The starting design is a 112-residue nanobody modelled against a WYL domain-containing protein from Vibrio, possibly a single domain of it. Every structure and binding change described here comes from computation, and none has been observed in an experiment.

Target sequence: MAGWRSDVELITPVEVVIQIRGRIADAFFNESTSHDFRVLKVMDSGDVLACNQTNNIPHLLRQLKAWLPDAEVLSPDWLRYQLKQELQIYLNTVM

Starting nanobody: EVQLVESGGGLVQAGGSLRLSCVASGIILKNRLLAWYRQPPGNERDWVATIKRERKAYADSVKGRFTVSRDNAKNTLYLQMNSLEPEDTATYYCWDKKDNIWGQGTLVTVSS

Co-folded model of the target and the binder:
Amino acid sequence: MAGWRSDVELITPVEVVIQIRGRIADAFFNESTSHDFRVLKVMDSGDVLACNQTNNIPHLLRQLKAWLPDAEVLSPDWLRYQLKQELQIYLNTVM
Amino acid sequence: EVQLVESGGGLVQAGGSLRLSCVASGIILKNRLLAWYRQPPGNERDWVATIKRERKAYADSVKGRFTVSRDNAKNTLYLQMNSLEPEDTATYYCWDKKDNIWGQGTLVTVSS
């Protein structure tokens, strides 16, 4: 049965909006993997607002985890919550 | 002393073009994350465009009309503005993220 799992691609691409903290903005702009993201705004704090239209959520989550704690999912809420849950599970496993 | 100095602003008819320059002294612009912002009269400062090495990003409102570029030999950041509209009227500022340095601004007025 094809269904929702972290490894299953979506039929319809999802627009994911993230915020990157200013302290890693230079590195974000240098990294080739960040080119999947379209820059929506650079704030005068240095933070970067960016979006990615994707139907490969597992790949996106791996990218986001590489930028933690300096990346935050702003939308969609279900993805923001999914990432939070995955991190909570990790924290419960390791003190 | 580190300075960013904008120039090239002025009055232009709607549909016209202008090129803004931002000349840096005291720092080398190469490889820096640089941006243009604009502040419309009576409004907050808005992001316009960013350049870092070869990567460029633009606000949706200017995409396709504005081009950011850098001439390393002249240590100068540029903003080419085409198909100008009255809503582009603003004071334009250049910004260097690394040292958080702003220029004094150059006024662009687009008449209808």
């Amino acid at each position: 049965m094809a269904g929702w799992r972290s490894d299953v691609e979506l039929i319809t691409p999802v627009e994911v909006v993230i915020q990157i903290r200013g302290r890693i903005a230079d590195a974000f702009f240098n990294e080739s993997t960040s080119h999947d993201f379209r820059v929506l705004k650079v704030m005068d704090s240095g933070d970067v607002l960016a979006c990615n239209q994707t139907n490969n959520i597992p790949h996106l989550l791996r990218q986001l985890k590489a930028w933690l704690p300096d990346a935050e999912v702003l939308s969609p809420d279900w993805l923001r919550y999914q990432l939070k849950q995955e991190l909570q599970i990790y924290l419960n496993t390791v003190m | 002393e580190v300075q960013l100095v904008e120039s090239g602003g002025g009055l232009v008819q709607a549909g016209g073009s202008l090129r803004l320059s931002c000349v840096a002294s005291g720092i080398i612009l190469k490889n820096r994350l640089l941006a243009w912002y604009r502040q419309p009269p009576g409004n907050e400062r808005d992001w316009v465009a960013t350049i870092k090495r070869e990567r460029k990003a633009y606000a949706d409102s200017v995409k396709g009309r504005f081009t950011v570029s850098r001439d390393n030999a002249k240590n100068t950041l540029y903003l080419q503005m085409n198909s100008l509209e009255p809503e582009d009227t603003a004071t334009y500022y250049c910004w260097d993220k690394k040292d958080n340095i702003w220029g004094q601004g150059t006024l662009v007025t687009v008449s209808s």

Residues are numbered sequentially along each chain, not by an antibody scheme. The nanobody's framework lies along a target strand: Trp47 covers target residues Val39 to Val42, Tyr37 hydrogen-bonds to the backbone from Val42 to Asp44, and Asp60 pairs with target Arg38. Its loops meet the helical part of the site. Leu33, Thr50, Lys52 and Arg55 surround target Phe29, while Lys52 and Lys97 form salt bridges with target Asp26.

Every swap is in the nanobody. Each mutant is built on and compared with the working design, the best so far, which at first is the starting design.

What does Glu54Lys/Trp95Ser do to the starting design? It is predicted to impair binding. Glu54 in CDR2 has no steady target contact, and Trp95 in CDR3 only grazes the target around Val42 and Asp44. The mutant cannot be placed reliably, and these sparse contacts do not explain the setback.

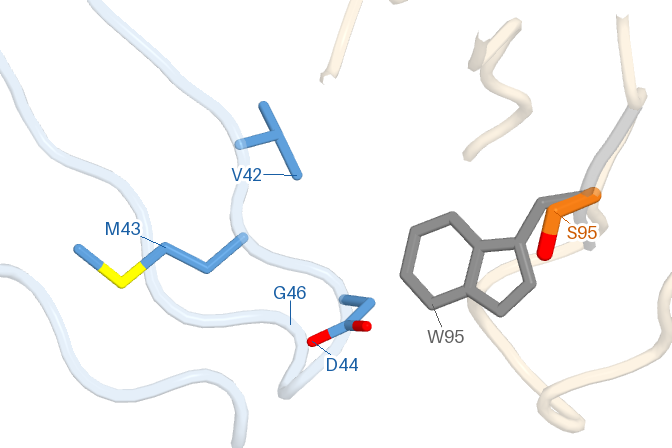
Trp95Ser laid onto the earlier pose near target Val42, Met43, Asp44 and Gly46, with the old side chain gray, the new one orange and target residues blue. Here and below, any dashes link polar atoms that lie close in one sampled model; the text follows the consensus of the predictions, so the two can differ.

How does Ala57Leu, in CDR2, fare? This mutant is expected to be a much weaker binder. Ala57 rests against target Val39, and with leucine no dependable pose emerges. The larger side chain may be hard to accommodate in this particular sequence, though that is only an inference.

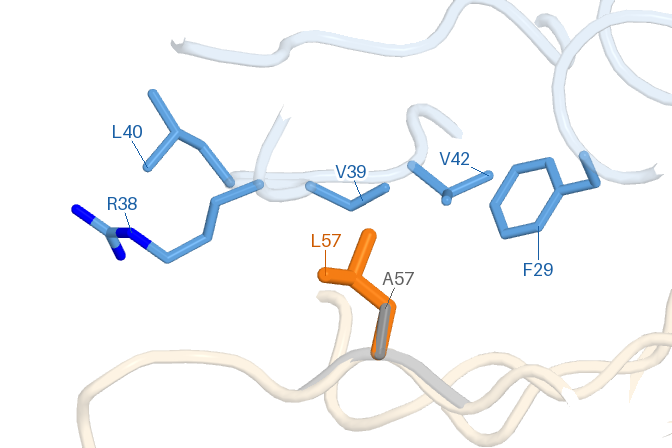
Ala57Leu laid onto the earlier pose beside target Phe29, Val39 and Val42.

What about Lys52Asn/Glu54Lys, both in CDR2? The pair is predicted to improve binding and becomes the working design. Lys52 gives up its salt bridge to target Asp26 and its contact with Phe29, but Asn52 hydrogen-bonds to Asp26, at both side chain and backbone, and to Asn30. Lys54 now leans on target Asn30, while Lys97 loses its own bridge to Asp26. Short-range hydrogen bonds may suit this helix better than charge pairing, although neither swap can be credited alone.

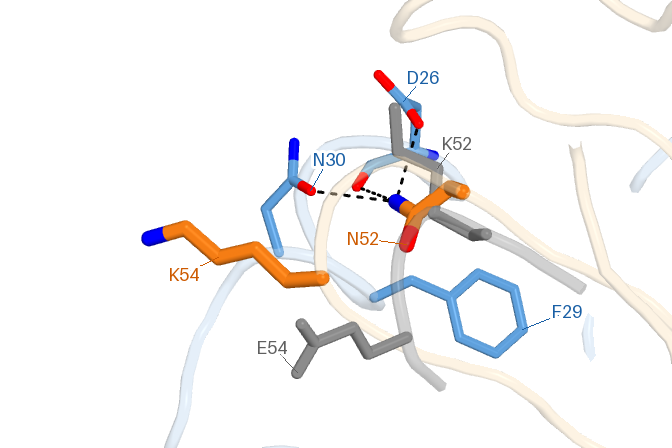
Lys52Asn/Glu54Lys with target Asp26, Phe29 and Asn30.

What follows from Thr50Glu/Arg53Ile in the same loop? The mutant is far less likely to bind, by the model, and its pose is uncertain. Thr50 sits against target Phe29, whereas Arg53 only brushes Asn30. A carboxylate beside an aromatic ring could be costly, but the two effects cannot be separated.

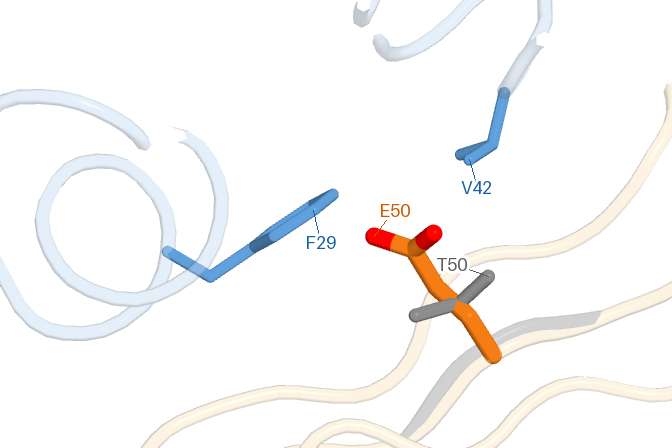
Thr50Glu laid onto the earlier pose near target Phe29 and Val42.

How does Leu33Met/Ala57Phe, spanning CDR1 and CDR2, compare? A much weaker binder is expected. Leu33 lies against target Ala25, Asp26 and Phe29, and Ala57 against Val39. Both swaps reshape this largely hydrophobic contact, and with no trustworthy pose, this mutant alone cannot show which is responsible.

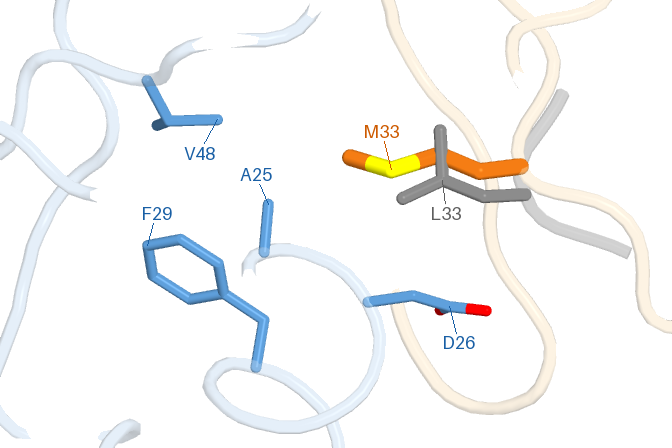
Leu33Met with target Ala25, Asp26 and Phe29.

What happens with Arg55Leu in CDR2? It is predicted to impair binding severely. Arg55 stretches along target Phe29 and His35, and hydrogen-bonds to the Ser34 side chain and the backbones of Ser34 and Phe37. Leucine's side chain can make none of those bonds, a likely reason the model finds no settled fit.

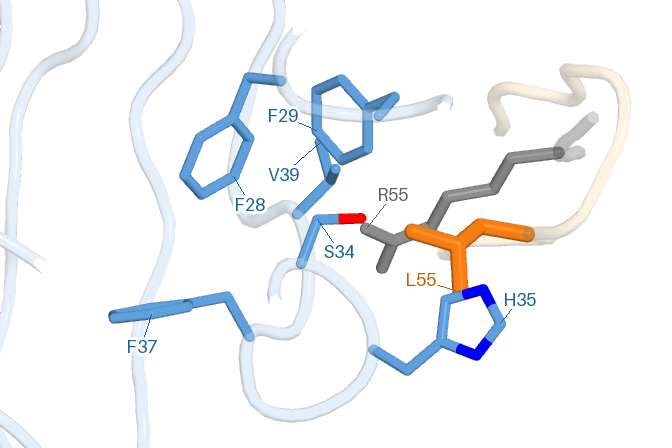
Arg55Leu with target Phe29, Ser34, His35 and Phe37.

And Arg55Gln/Tyr58Asn? By the model, this mutant is much less likely to bind, and its placement is unresolved. Glutamine can donate hydrogen bonds, but it is shorter than arginine and uncharged, so it may not reproduce the links around target Ser34. Tyr58 only skims target Val39, though its loss could also matter.

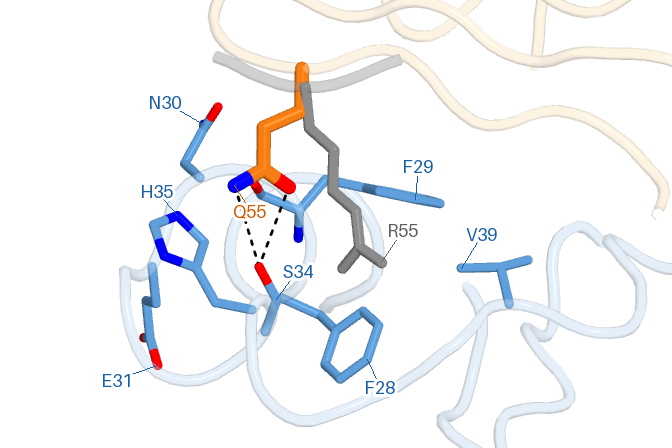
Arg55Gln with target Phe29, Ser34 and His35.

Where does Arg55Ile leave the design? It is expected to be a weaker binder. Ile55 keeps the contact with target Phe29 but loses His35 and all of arginine's hydrogen bonds, and Thr50 also slips off Phe29. Hydrophobic contact alone seems insufficient here. The contacts do not explain why isoleucine costs less than leucine.

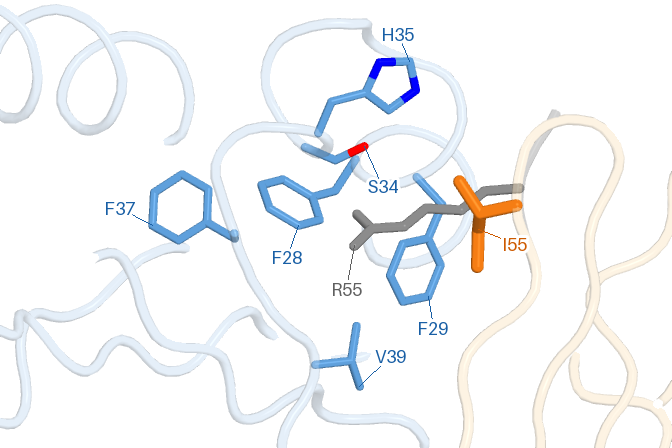
Arg55Ile with target Phe29, Ser34, His35 and Phe37.

What is the effect of Ala57Thr/Lys97Val, in CDR2 and CDR3? Binding is predicted to be greatly impaired. Ala57 meets target Val39, while Lys97 lies along target Gly22 and Ala25 and hydrogen-bonds to the Gly22 backbone. Valine cannot supply that bond, and threonine brings a hydroxyl to a nonpolar contact. Either might matter, as the mutant has no reliable pose.

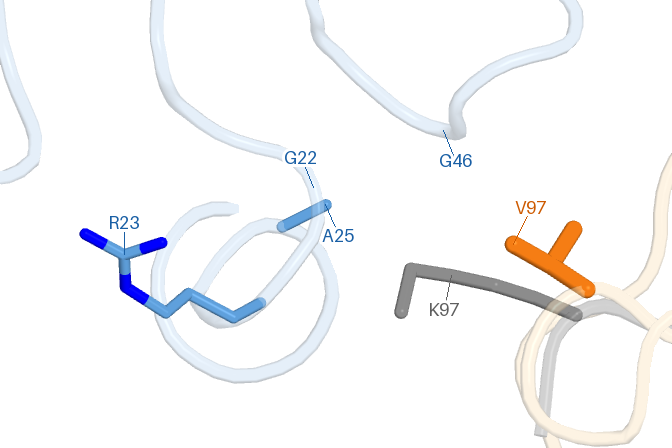
Lys97Val laid onto the earlier pose near target Gly22 and Ala25.

How does Leu33Met do by itself? This mutant is more likely to bind, by the model, and takes over as the working design. Met33 touches the same target residues as leucine, Ala25, Asp26 and Phe29, while Asn52 and Ala57 both gain contact with Phe29. Flexible, unbranched methionine may let its neighbours close around the ring. The result also points to Ala57Phe, alone or in combination, as the problem in the earlier pair.

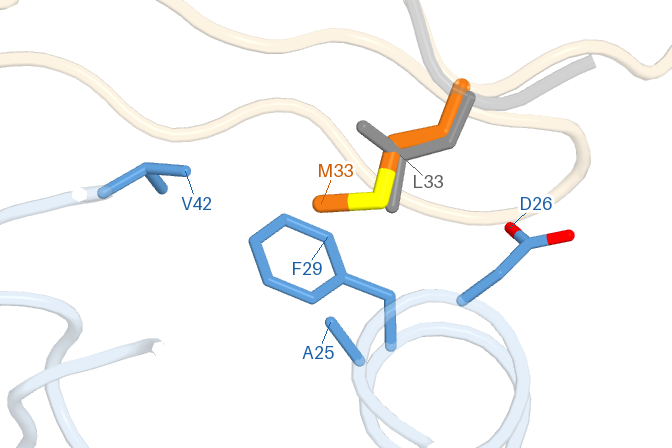
Leu33Met with target Ala25, Asp26, Phe29 and Val42.

What comes of Thr50Trp/Arg53Phe? The mutant is expected to be a far weaker binder. Large rings replace Thr50, next to target Phe29, and Arg53, which hardly reaches Asn30. Crowding at position 50 is plausible, but the model gives no firm pose in which to check it.

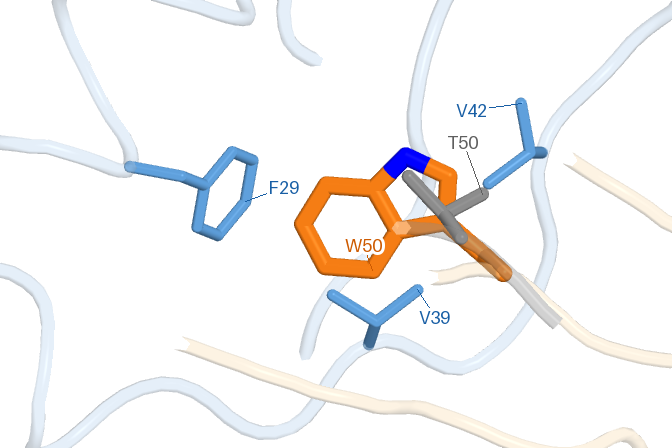
Thr50Trp with target Phe29, Val39 and Val42.

How does Lys54Tyr compare? It is less likely to bind, by the model. Tyrosine rests against target Asn30 just as lysine does, so the contacts offer no explanation. Lysine's flexibility or positive charge may be preferable beside this polar residue.

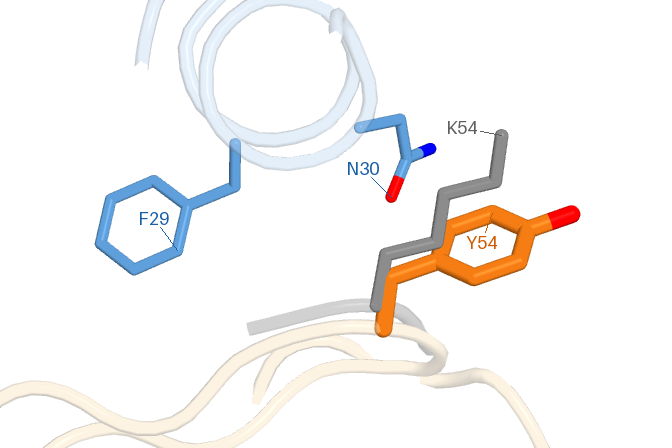
Lys54Tyr with target Phe29 and Asn30.

What does Ala57Leu/Trp95Ser do at this stage? It is predicted to improve binding greatly, and both swaps join the working design. Leu57 keeps alanine's contacts with target Phe29 and Val39, with more nonpolar surface to offer, while Ser95 has no steady target contact. Met33 gains target Val42, and Lys97 bonds to the Asp44 backbone. Meanwhile Thr50 and Asn52 leave Phe29, and Arg55 loses its bond to the Phe37 backbone.

Both swaps appeared earlier in unfavourable mutants, so context matters. Removing tryptophan may let the interface settle around leucine, or the swaps already carried forward may have prepared the site.

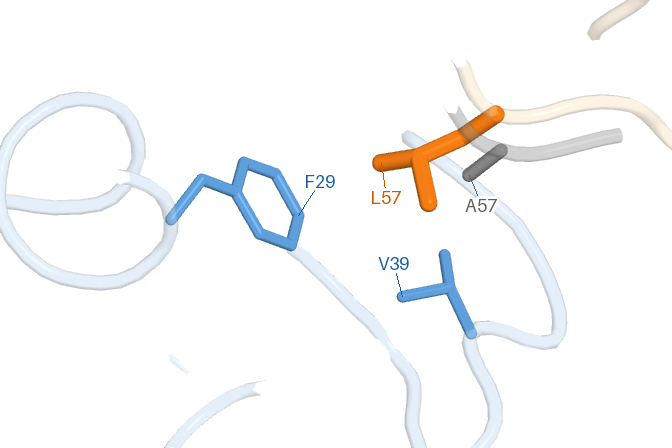
Ala57Leu with target Phe29 and Val39.

What about Asn52His/Arg55Gln? This mutant is much less likely to bind, by the model, which cannot position it with any certainty. The swaps disturb two polar anchors at once: Asn52's bonds to target Asp26 and Asn30, and Arg55's to Ser34. Both replacements can hydrogen-bond, but probably not with the same geometry.

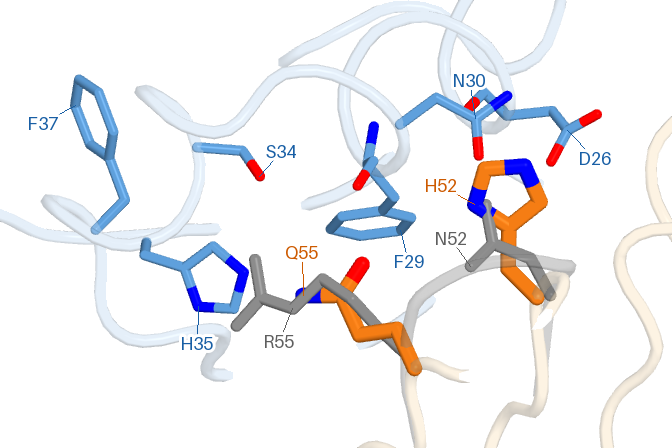
Asn52His/Arg55Gln laid onto the earlier pose near target Asp26, Asn30, Ser34 and His35.

How does Leu57Trp fare? A weaker binder is expected. Trp57 still touches target Phe29 and Val39, but Met33 loses Phe29 and Val42, and Asn52 loses its bond to the Asp26 backbone. Thr50 gains target Val42 and Arg55 bonds to the Phe29 backbone, apparently without compensating. The bulky ring seems to displace its neighbours.

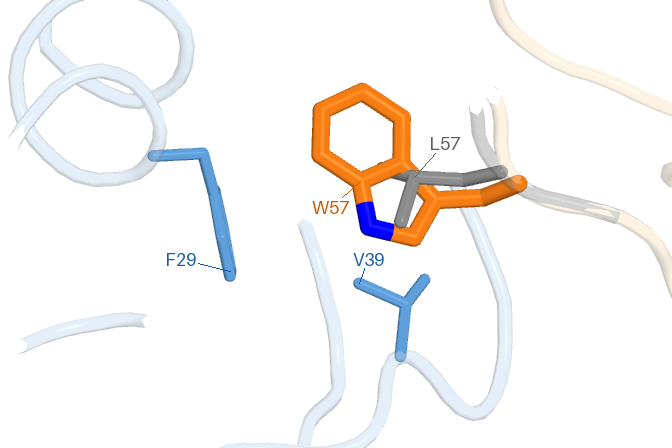
Leu57Trp with target Phe29 and Val39.

What results from Leu57Phe/Asn100Tyr? The pair is predicted to impair binding sharply. Phe57 keeps target Phe29 and Val39. In CDR3, where Asn100 makes only glancing contact, Tyr100 lies against target Ser45 and bonds to its backbone, and Lys54 gains a bond to the Asn30 backbone. However, Met33 again loses Phe29 and Val42, and Tyr37 no longer presses on target Asp44. The echo of Leu57Trp casts suspicion on the ring at 57 without clearing Tyr100.

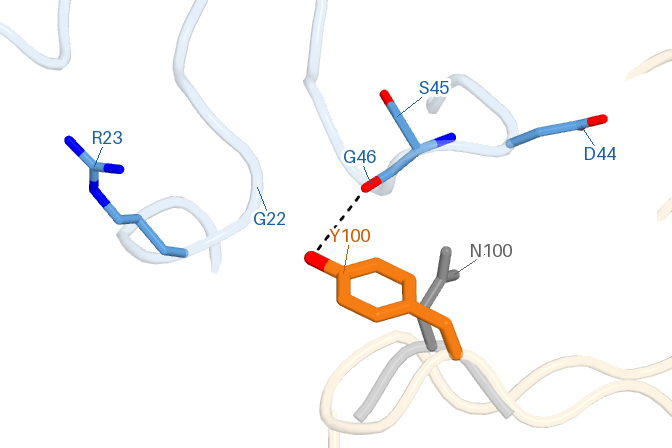
Asn100Tyr with target Asp44, Ser45 and Gly46.

And Asn52His/Leu57Ile? It is expected to be a much weaker binder. His52 bonds to the target Asp26 side chain and touches Phe29, but lacks asparagine's bonds to Asn30 and the Asp26 backbone. Ile57 retains leucine's partners. Arg53 gains a bond to target Asn30, yet Lys54 leaves that residue, Met33 leaves Asp26 and Trp47 leaves Val39. Small changes in shape seem to spread across this interface, though neither swap is isolated.

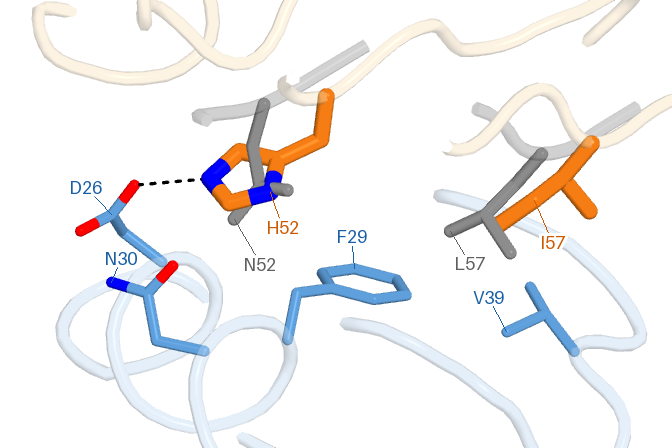
Asn52His/Leu57Ile with target Asp26, Phe29, Asn30 and Val39.

What happens with Lys54Arg/Arg55Leu? Binding is far less likely, by the model, and no convincing pose appears. Arg54 preserves the positive charge where lysine meets target Asn30, but Leu55 cannot hydrogen-bond to Ser34. Arg55Leu was very unfavourable alone, and an arginine one position earlier does not appear to replace what is lost.

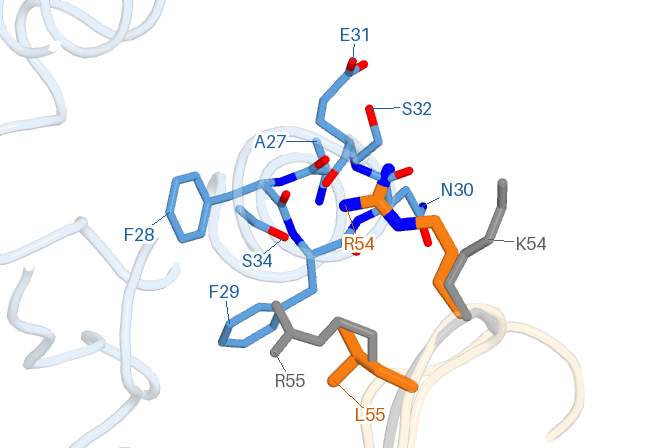
Lys54Arg/Arg55Leu laid onto the earlier pose near target Phe29, Asn30 and Ser34.

How does Met33Val/Thr50Leu compare? It is predicted to impair binding heavily. Short Val33 keeps only target Asp26, losing Ala25, Phe29 and Val42. Leu50 takes up Phe29 and Val42, where threonine only grazes Val42. Lys54 gains a bond to the target Asn30 backbone, while Asn52 loses its bond to the Asp26 backbone. Covering the patch from position 50 seems a poor substitute for methionine's reach.

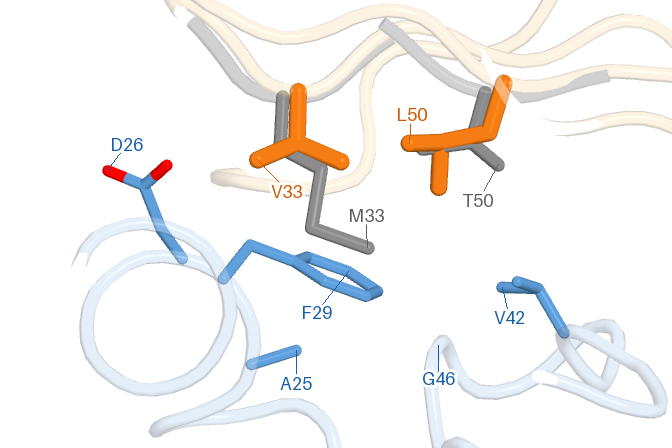
Met33Val/Thr50Leu with target Ala25, Asp26, Phe29 and Val42.

The best design overall carries Leu33Met/Lys52Asn/Glu54Lys/Ala57Leu/Trp95Ser. It is expected to be a far stronger binder than the start, and its interface is modelled with confidence.

Final nanobody: EVQLVESGGGLVQAGGSLRLSCVASGIILKNRMLAWYRQPPGNERDWVATINRKRKLYADSVKGRFTVSRDNAKNTLYLQMNSLEPEDTATYYCSDKKDNIWGQGTLVTVSS

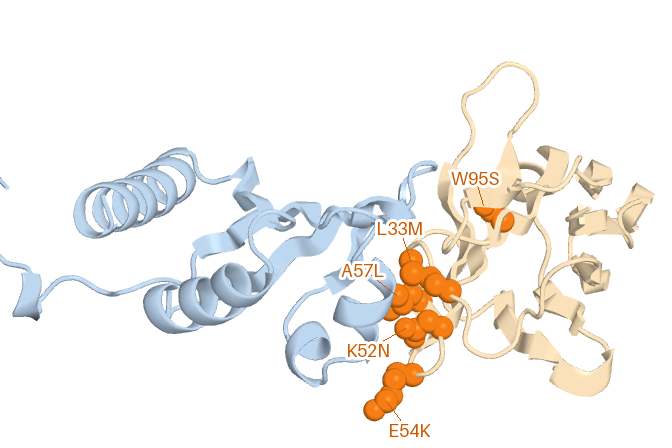
The final complex, with the target pale blue, the nanobody pale orange and side chains that differ from the start as orange spheres.

Against this target, the predictions favour nonpolar side chains fitted around Phe29, Val39 and Val42: a long, flexible methionine at nanobody position 33 and, in the company of the other retained swaps including Ser95, a leucine at 57. Along the helical edge they favour polar partners, with Asn52 bonding to target Asp26 and Asn30, Lys54 beside Asn30, and Arg55 bonding to Ser34 while lying across Phe29 and His35.

The rest of the modelled interface comes largely from framework residues that were never swapped. Trp47 and Tyr37 hold the target strand, Asp60 pairs with target Arg38, and Arg45 pairs with target Asp44, which Trp102 and the CDR3 residue Lys97 also contact.

The predictions argue most consistently against replacing Arg55, and also against aromatic rings at 54 or 57. Larger or charged residues at 50, histidine at 52 and valine at 33 or 97 look unfavourable too, although they were tried only in pairs. Added contacts tend not to pay when they displace Met33 or break Asn52's hydrogen bonds.